# Substitutions in a minibinder against an actinomycete GntR-type protein

A lone tryptophan stood out among the many leucines of the binding site on the target, an HTH gntR-type domain-containing protein from Actinomycetes. The starting design was a 76-residue minibinder with three helices.

Target sequence: MKTHERVMAWVTEELQSGRLTIGDHLPGERALAEALGISRGSLREALRVLEALGTIRTSTGSGPRSGTILTAAPEQALALALSMQLATRHVEHEHIYEARLLLETWSAEHAELGASDLAAAEALLDRMDDPALAVPDFLELDAEFHVTIARAAHNPLLSTLMDALRTSIADHTRERAEALPDWPSTAVRLRSEHRGILERLRADDRAGAAERIRAHIRGYYRETSQSAPTPDA

Starting binder sequence: MSEEDRERLRRIFKAVFSRNKEFFRKLLGDDDDDDDDVNSFIDSAVEYLVALFDKSNPDNMSEVIDLLEKLIKILF

Structure prediction before any mutation:
């Protein structure tokens, strides 16, 4: 068994027993290396692997935040794999569209917007109201608005996954916009739809917000598909 | 978290990581690693991450796992 596998097994057992919890410091490097019967150098290499998975954070120095902390962000390992998939493999527009429907409607159904979430969303919509805004800039703000709404579900997995998709969402919506004959008309509609979504969330009407988000995403996808092959229903 | 949900999560992580073996080969930094070593690491990492996910479990775990299964079918 490789050293990093031994360290992972140790953390797993300590979590299952309740002797370790998320946010705890791991034992110091010397103590942990002794407990596992490995060199400190081998332990450091293993901790580098665990840190790359996003599950620990190591800092040096003498402050109260120094040492190795179990950050326990397993959603980051999924987001890393997703980001690599998006960067290295072709992802069809239909797949981005389906992922958006799934993630954004679920997030709206569970949204709890505080004052800062509402203010951030409102500020994005105010910027998108600029009639001189170029299409790519509008759609970058659009992607950020949808990520902001998803963050309001307060689910670290979903917000991490939506953050990983942000650039792909903006790129795919921009590419699809090239099929539109009348961007100003589309922009007026999209602005109205965004305001409607936020209004439902302000009213704590989660089901209504989710339905408006679904219609918004479907409407754009259908509108941009009319000059291209019809998607299979 | 139920044992059935834990097994579903294992399958999710396994599927995602198995499609990204080259990343893990580079992370391990050993040119002599063969597929058995990478597969052993992936199996160990899956168990480790499932245990962490169980302890960091937000409300609605079964719904989240349902969501992940659908997302994997779409993107992976």
């Amino acid at each position: 068994m490789k050293t990093h596998e031994r360290v992972m097994a140790w953390v797993t057992e300590e979590l299952q027993s309740g002797r370790l919890t998320i946010g705890d410091h791991l034992p110091g490097e010397r103590a942990l290396a002794e407990a596992l019967g490995i060199s400190r150098g081998s332990l450091r290499e293993a901790l580098r692997v665990l840190e790359a998975l996003g599950t620990i954070r190591t800092s040096t120095g003498s402050g109260p935040r120094s040492g190795t902390i179990l950050t326990a962000a397993p959603e980051q390992a999924l987001a890393l794999a997703l980001s690599m998939q998006l960067a290295t493999r072709h992802v069809e527009h239909e797949h981005i569209y389906e992922a958006r429907l799934l993630l954004e409607t679920w997030s709206a159904e569970h949204a709890e917007l505080g004052a800062s979430d509402l203010a951030a969303a409102e500020a994005l919509l105010d910027r998108m109201d600029d009639p001189a805004l170029a299409v790519p800039d509008f759609l970058e703000l659009d992607a950020e608005f949808h990520v902001t709404i998803a963050r309001a579900a307060h689910n670290p997995l979903l917000s991490t996954l939506m953050d990983a998709l942000r650039t792909s969402i903006a790129d795919h919506t921009r590419e699809r916009a090239e099929a539109l004959p009348d961007w100003p008309s589309t922009a007026v509609r999209l602005r109205s739809e965004h305001r409607g979504i936020l209004e439902r969330l302000r009213a704590d009407d989660r089901a209504g917000a989710a339905e408006r988000i679904r219609a918004h995403i479907r409407g754009y996808y259908r509108e941009t598909s009319q000059s291209a092959p019809t998607p299979d229903a | 978290m139920s044992e059935e949900d834990r097994e579903r999560l294992r399958r999710i992580f396994k599927a995602v990581f198995s499609r990204n073996k080259e990343f893990f080969r580079k992370l391990l930094g050993d040119d002599d690693d063969d597929d058995d070593d990478v597969n052993s690491f992936i199996d160990s990492a899956v168990e480790y991450l499932v245990a962490l996910f169980d302890k960091s479990n937000p409300d609605n775990m079964s719904e989240v796992i349902d969501l992940l299964e659908k997302l994997i079918k779409i993107l992976f």

All structures and outcomes were computed, with a model's scoring of the interface standing in for experiment. Each design was made from, and compared with, the best one so far, called the template. Substitutions always refer to the binder.

Initially, binder helix 1 lay against target residues including A77, L78 and M84. Helix 2 covered target M8, V11, T55 and P74, and helix 3 ran from the tryptophan, target W106, toward H95 and Q85.

## L27→K + E63→W + L68→K + F76→L

The modelled interface deteriorated sharply with these substitutions. In the template, L27 of helix 1 had packed against target V49 and A52, L68 of helix 3 against target L78 and L157, and the terminal F76 against target L82 and Q85. E63 had only grazed target W106 and H110. The new design could not be placed with confidence, so its contacts were unknown, but lysines facing hydrophobic patches were a plausible liability.

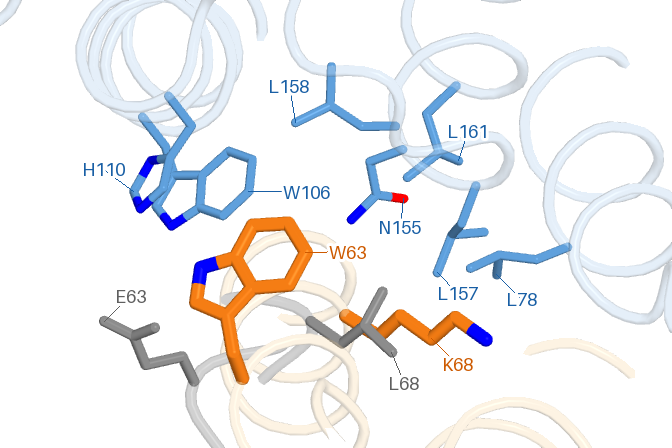
E63→W and L68→K near target L78, W106, H110 and L157, with old side chains gray, new ones orange and target residues blue. Each close-up shows one of several predicted models, with close polar atoms joined by dashes; the text goes by what most predictions agree on, which may be fewer bonds.

## Y48→L

Leucine at this helix 2 position left the score essentially unchanged. The tyrosine had packed against target M8, V11, L50, L53 and T55 and hydrogen-bonded to T55. Leucine lost that bond and the L53 contact but kept the rest, suggesting that nonpolar packing mattered more than the hydroxyl. Y48 was retained.

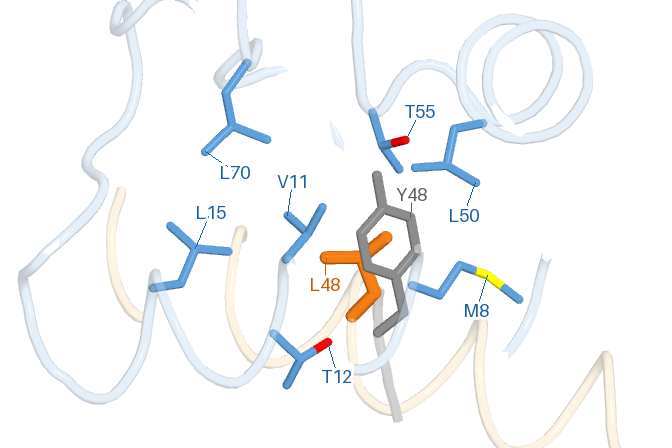
Y48→L among target M8, V11, L50 and T55.

## L27→A + L28→V + E63→I + L67→H

This design was far inferior by the score. A27 hardly reached target V49 and lost A52, while V28 preserved the contact with target H4. In helix 3, I63 gained packing on target W106, but H67 lost target L103 and L158. Shortening one leucine and making another polar may each have contributed.

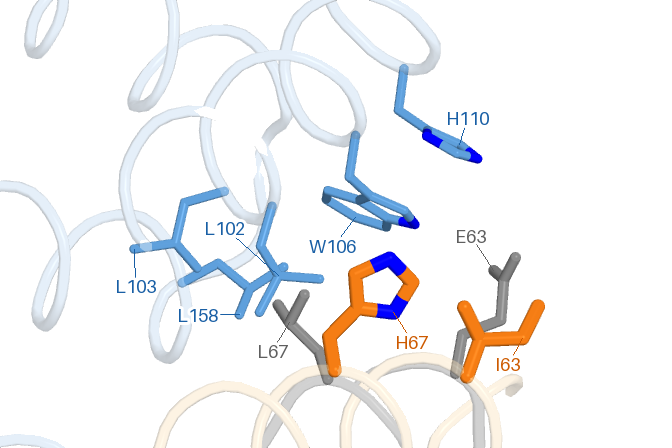
L67→H and E63→I beside target L102, L103, W106 and L158.

## K55→I

Isoleucine at the end of helix 2 was predicted to improve binding, and this design became the template. The lysine had hydrogen-bonded to the backbone of target L15 and packed against L15 and I22; isoleucine packed against L15 and Q16. A compact nonpolar side chain may have suited this edge better than a flexible, charged one. Contacts also shifted elsewhere, with binder F53 reaching target E75 and binder N60 reaching target W106, so the gain was not necessarily local.

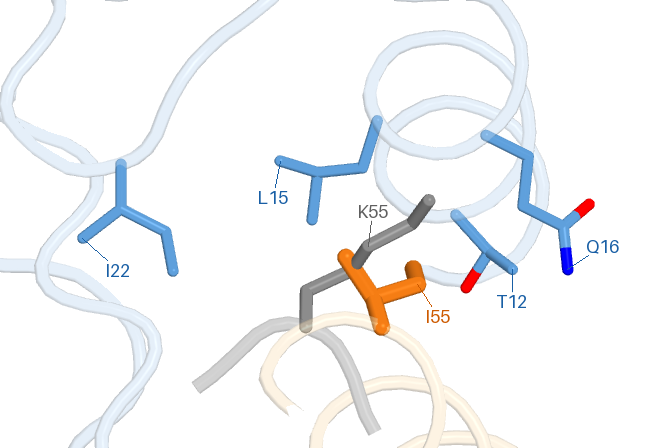
K55→I next to target L15, Q16 and I22.

## Y48→R

Arginine at position 48 was predicted to destabilize the complex. Of the tyrosine's target partners it kept only M8, giving up V11, L50, L53 and T55. Since leucine had been tolerated, the likely cause was a charged group failing to fill a largely nonpolar pocket.

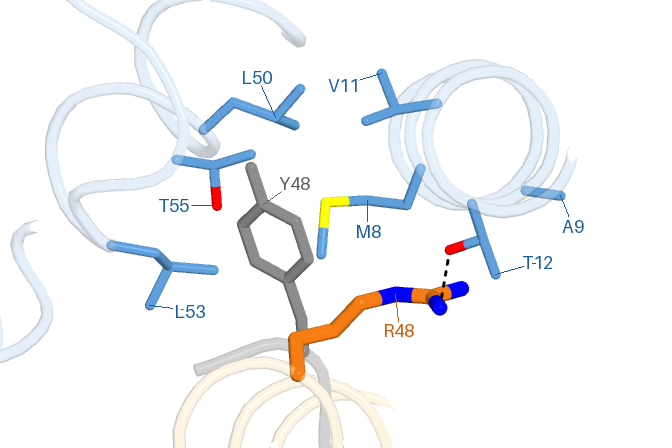
Y48→R with target M8, V11, L50, L53 and T55.

## L27→R + L49→F + I74→D + L75→V

The combination was predicted to impair binding severely. Near the end of helix 3, I74 had packed against target H95, E98 and L102, and L75 against H95 and A99, with a backbone hydrogen bond to Q85. Neither replacement held a steady contact, and aspartate may have been repelled by target E98. R27 lost target V49, while F49 in helix 2 traded target P74 for L53 and T55. Release of the helix 3 end offered one explanation, though no substitution was isolated.

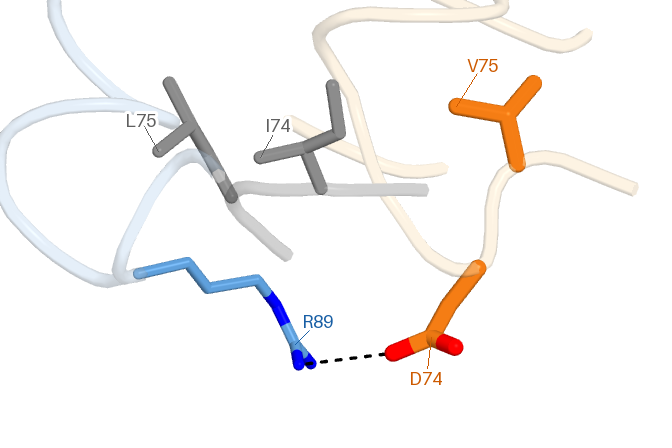
L75→V and I74→D with target R89, the old binder overlaid on the new pose.

## D37→W + E63→L + I74→Y + F76→S

Together these made the modelled interface deteriorate. W37, in helix 2, was as marginal against target K2 as the aspartate had been. L63 gained target W106, and Y74 kept target H95 and E98 but lost L102. S76 abandoned the phenylalanine's packing on target L82 and Q85, and the backbone bond from binder L75 to Q85 disappeared, again suggesting a loosened C-terminus.

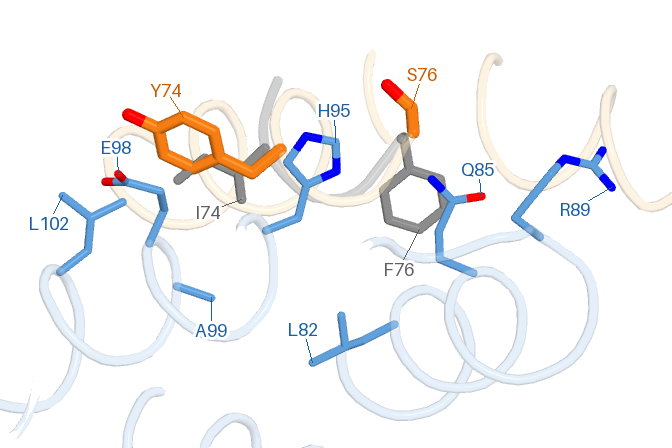
I74→Y and F76→S near target L82, Q85, H95, E98 and L102.

## N20→Q

Lengthening this helix 1 amide made no appreciable difference to the score. Asparagine had packed against target M84, and glutamine reached A81 as well. The extra contact was evidently of little value here, and the template stood.

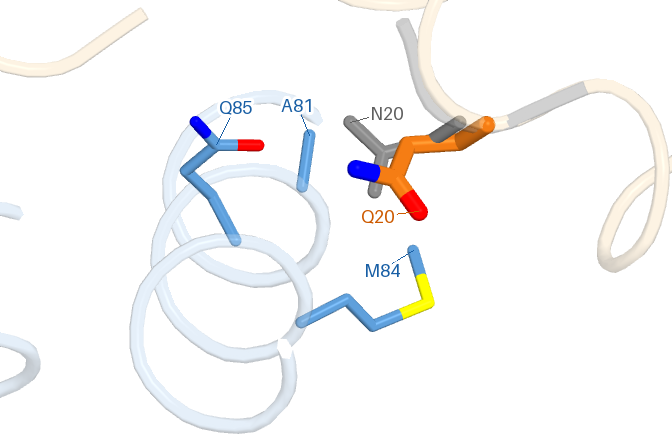
N20→Q beside target A81, M84 and Q85.

## L49→Y + L52→R + F53→Y + E63→K

A large destabilization of the complex was predicted for this design. L49, L52 and F53 of helix 2 had all packed around target P74. The binder now shifted, and none of their replacements touched that proline: all lay against target P156, with Y53 hydrogen-bonding to N155. K63 remained peripheral to target W106. Larger, more polar side chains had probably disrupted a close nonpolar fit.

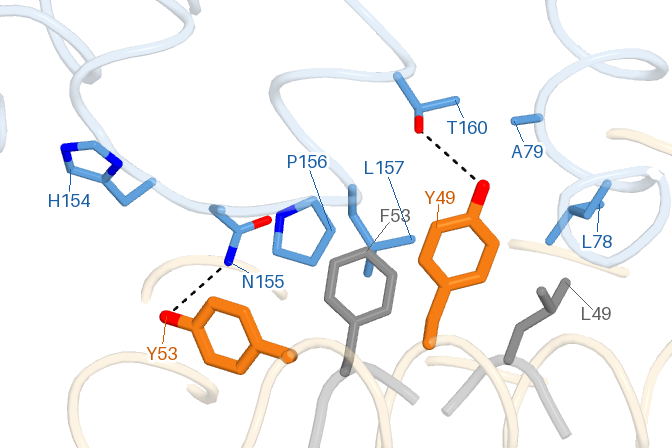
L49→Y and F53→Y near target L78, N155, P156 and L157, with the old binder superimposed on the new pose.

## V64→M

Methionine at this helix 3 position was about level with the template by the score and was not adopted. It preserved valine's packing on target W106, L157 and L158 and added N155, while binder F53 lost target L157. The site appeared to accept a longer hydrophobic side chain without rewarding it.

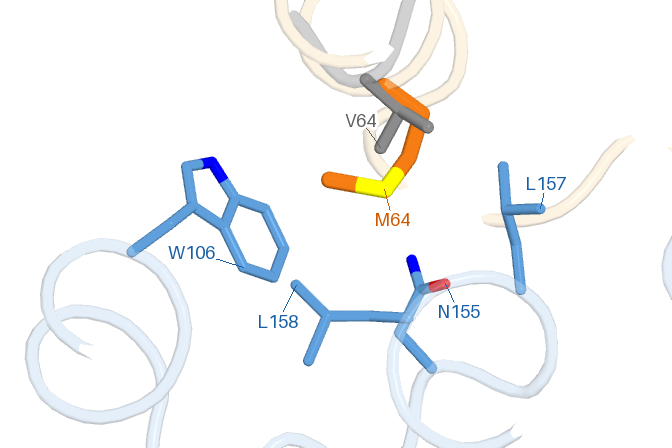
V64→M against target W106, N155, L157 and L158.

## F17→R + N20→V + A45→M + Y48→S

These substitutions were predicted to impair binding. In helix 1, R17 lost the phenylalanine's packing on target A77 and A81, and V20 lost target M84. In helix 2, M45 gained packing on target M8 and L53, but S48 exchanged all the tyrosine's contacts for a hydrogen bond to target T12. The loss of both aromatic rings probably outweighed what methionine added.

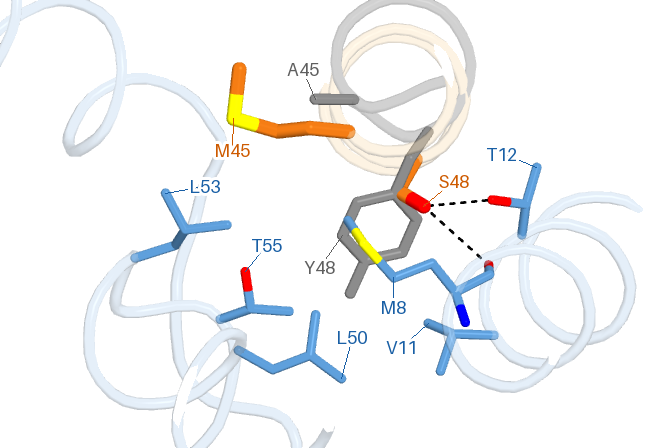
Y48→S and A45→M among target M8, V11, T12, L53 and T55.

## L67→F + L71→M + L75→I + F76→A

The resulting design was inferior by the score. F67 added target L103 to the leucine's contacts, and M71 exchanged target A99 for L102. I75 lost target H95, A99 and the backbone bond to Q85, while A76 only brushed Q85. As with valine earlier, a β-branched residue at position 75 engaged poorly, although both had been tested alongside other changes. Binder N60 and V64 also lost target W106.

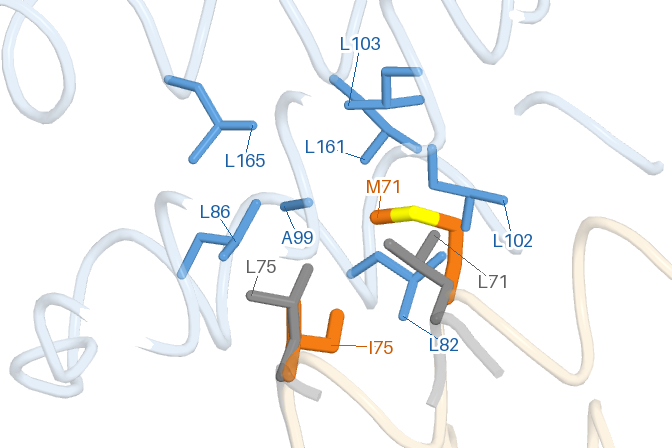
L75→I and L71→M near target L82, L86, A99, L102 and L103.

## D37→Q + L49→P + E63→R + L68→M

Here the modelled interface deteriorated greatly. Q37 and R63 stayed at the fringe, by target K2 and W106 respectively. P49 kept target P74 but lost A77, and M68 kept target L157 but lost L78. These modest losses did not readily explain so large an effect; proline, lacking a backbone NH, may have strained helix 2.

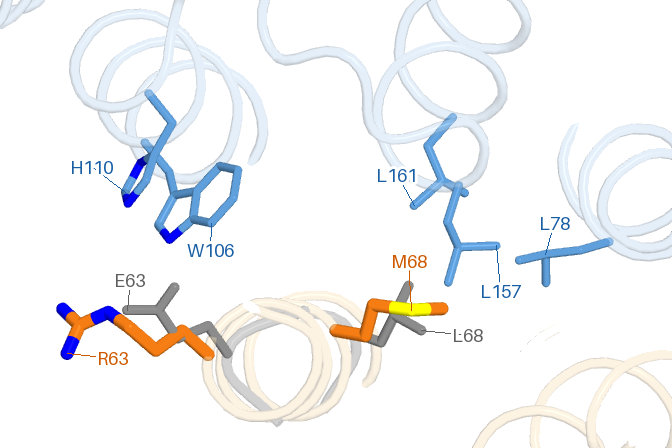
L68→M and E63→R near target L78, W106, H110 and L157.

## L67→I

The leucine isomer was predicted to leave binding about the same. Isoleucine remained against target W106 and L158 but lost L102, suggesting that this last contact was dispensable. The template kept L67.

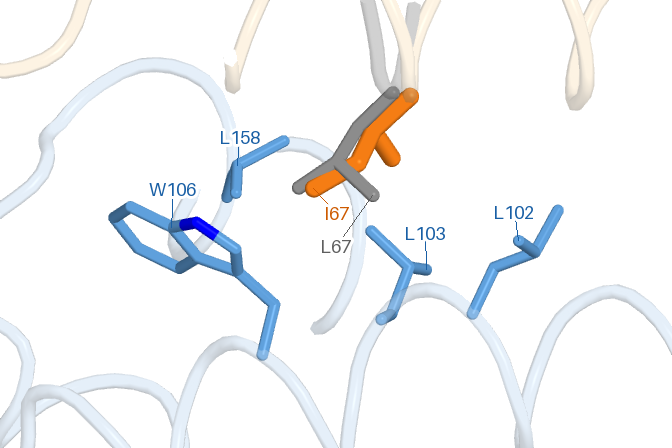
L67→I with target L102, L103, W106 and L158.

## Y48→F + S56→L + P58→Y + L67→I

This set was predicted to stabilize the complex and was carried forward as the template. S56, in helix 2, and P58, in the following loop, had made no steady target contact. L56 now packed on target P74, while Y58 hydrogen-bonded to target E75 and packed against E75 and P156. F48 kept target M8, V11 and T55 but lost L50, L53 and the hydrogen bond. I67 again lay on target W106 and L158. Because L67→I alone had been neutral, the enlarged footprint at positions 56 and 58 was a plausible, but unisolated, source of the gain.

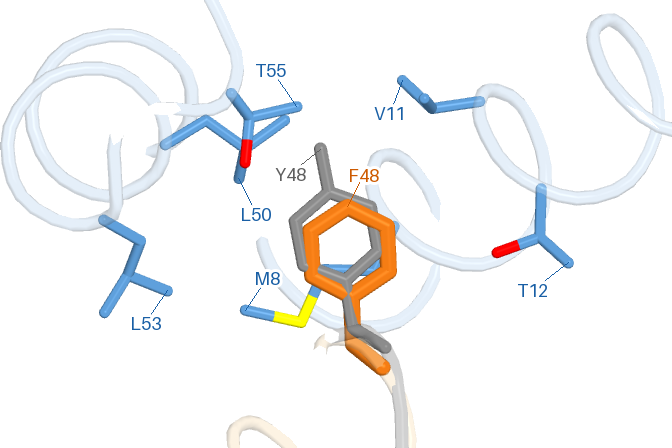
Y48→F beside target M8, V11, L53 and T55.

## N20→Q + F24→Y + N60→H + L75→F

The modelled interface improved with these substitutions, which all entered the template. F75 retained leucine's packing on target L82, A99 and L165 and added L86 and I96, and its backbone hydrogen bond moved from target R89 to Q85. H60, in the loop, touched target H110 as well as W106. Q20 added packing and a hydrogen bond to the backbone at target A81, whereas Y24 in helix 1 made no steady contact. Fuller occupation of the hydrophobic pocket by F75 was an attractive explanation, although only N20→Q had been tried alone, without effect on an earlier template.

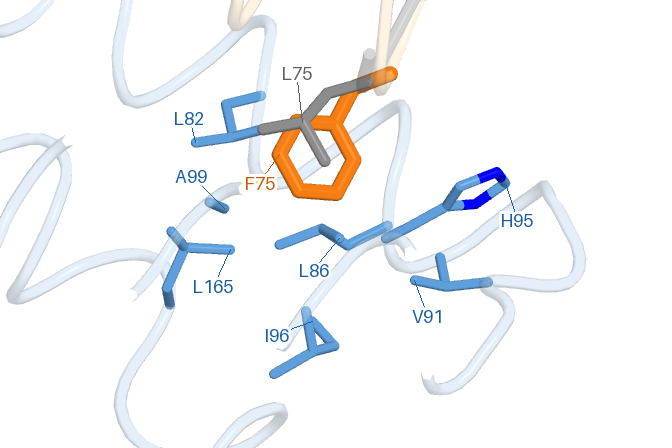
L75→F among target L82, L86, I96, A99 and L165.

## K70→E

Reversing this helix 3 charge had a negligible effect on the score, and K70 was kept. Both side chains packed against target L102, presumably through their aliphatic portions, which would explain the indifference to charge.

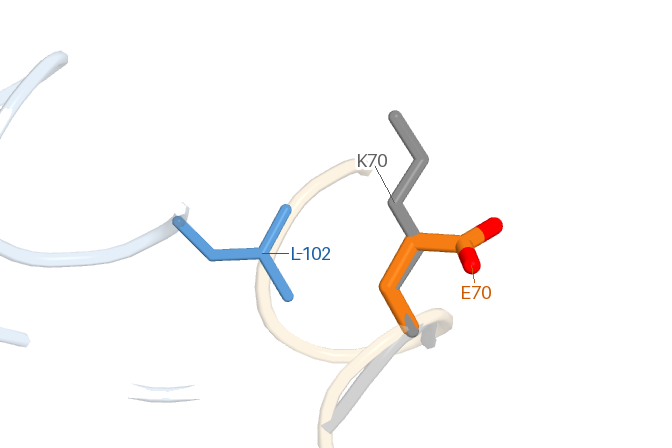
K70→E next to target L102.

## D37→Y + F48→W + L52→W + Y58→R

This design proved inferior to the template by the score. Y37 replaced a salt bridge to target K2 with packing on K2 and H4, and R58 replaced the tyrosine's hydrogen bond to target E75 with a salt bridge. Both tryptophans spread further: W48 added target L50 and L53, and W52 added target L15, T55, L70 and A72. Elsewhere, binder L27 lost target A52 and binder D59 lost its backbone bond to target N155. The contacts did not single out a cause, but broader packing had not ensured a better result.

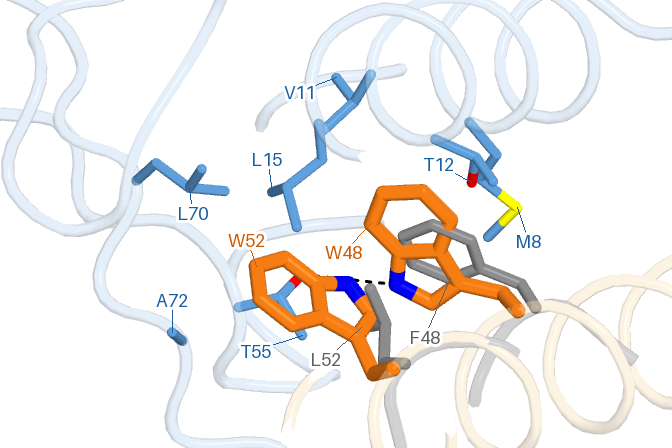
F48→W and L52→W near target M8, V11, L15, T55, L70 and A72.

## The final design and what the predictions favored

The best design overall carried N20→Q + F24→Y + Y48→F + K55→I + S56→L + P58→Y + N60→H + L67→I + L75→F. It was far superior to the start by the score, and its interface was predicted with confidence.

Final binder sequence: MSEEDRERLRRIFKAVFSRQKEFYRKLLGDDDDDDDDVNSFIDSAVEFLVALFDILNYDHMSEVIDILEKLIKIFF

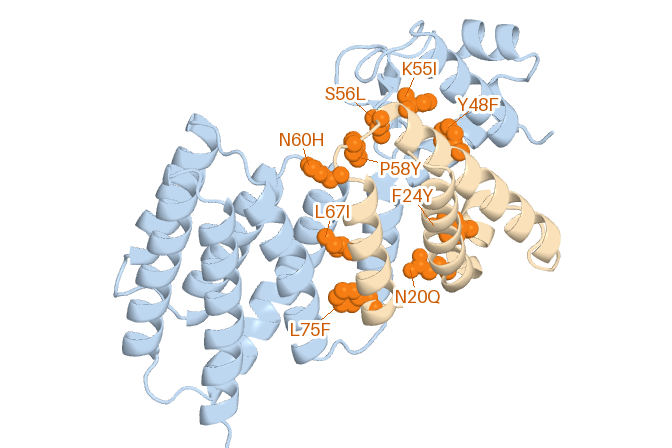
The whole final complex, with the target pale blue, the binder pale orange and side chains differing from the start as orange spheres.

The predictions favored an extended, mostly hydrophobic interface. On helix 2, position 48 suited a leucine or a six-membered aromatic ring against target M8, V11 and T55. Binder L49, L52, F53 and L56 surrounded target P74, and isoleucine at position 55, against target L15, was the only substitution shown to help on its own. In the loop, Y58 extended the interface to target E75 and P156.

On helix 3, the target surface around W106, L157 and L158 accepted valine or methionine at position 64 and leucine or isoleucine at 67, with binder L68 and L71 continuing the nonpolar face. The C-terminus did best with I74, F75 and F76, the central phenylalanine occupying the pocket lined by target L82, L86, I96, A99 and L165. Helix 1 supplied further nonpolar packing through F13, F17, F23 and L27. Position 70 tolerated either charge.

The predictions disfavored arginine at position 48. Less certainly, because the substitutions came in groups, they argued against charges at positions 17, 27, 52, 68 and 74, proline or aromatic rings at 49, β-branching at 75, small residues at 76, and bulk added merely to touch more of the target.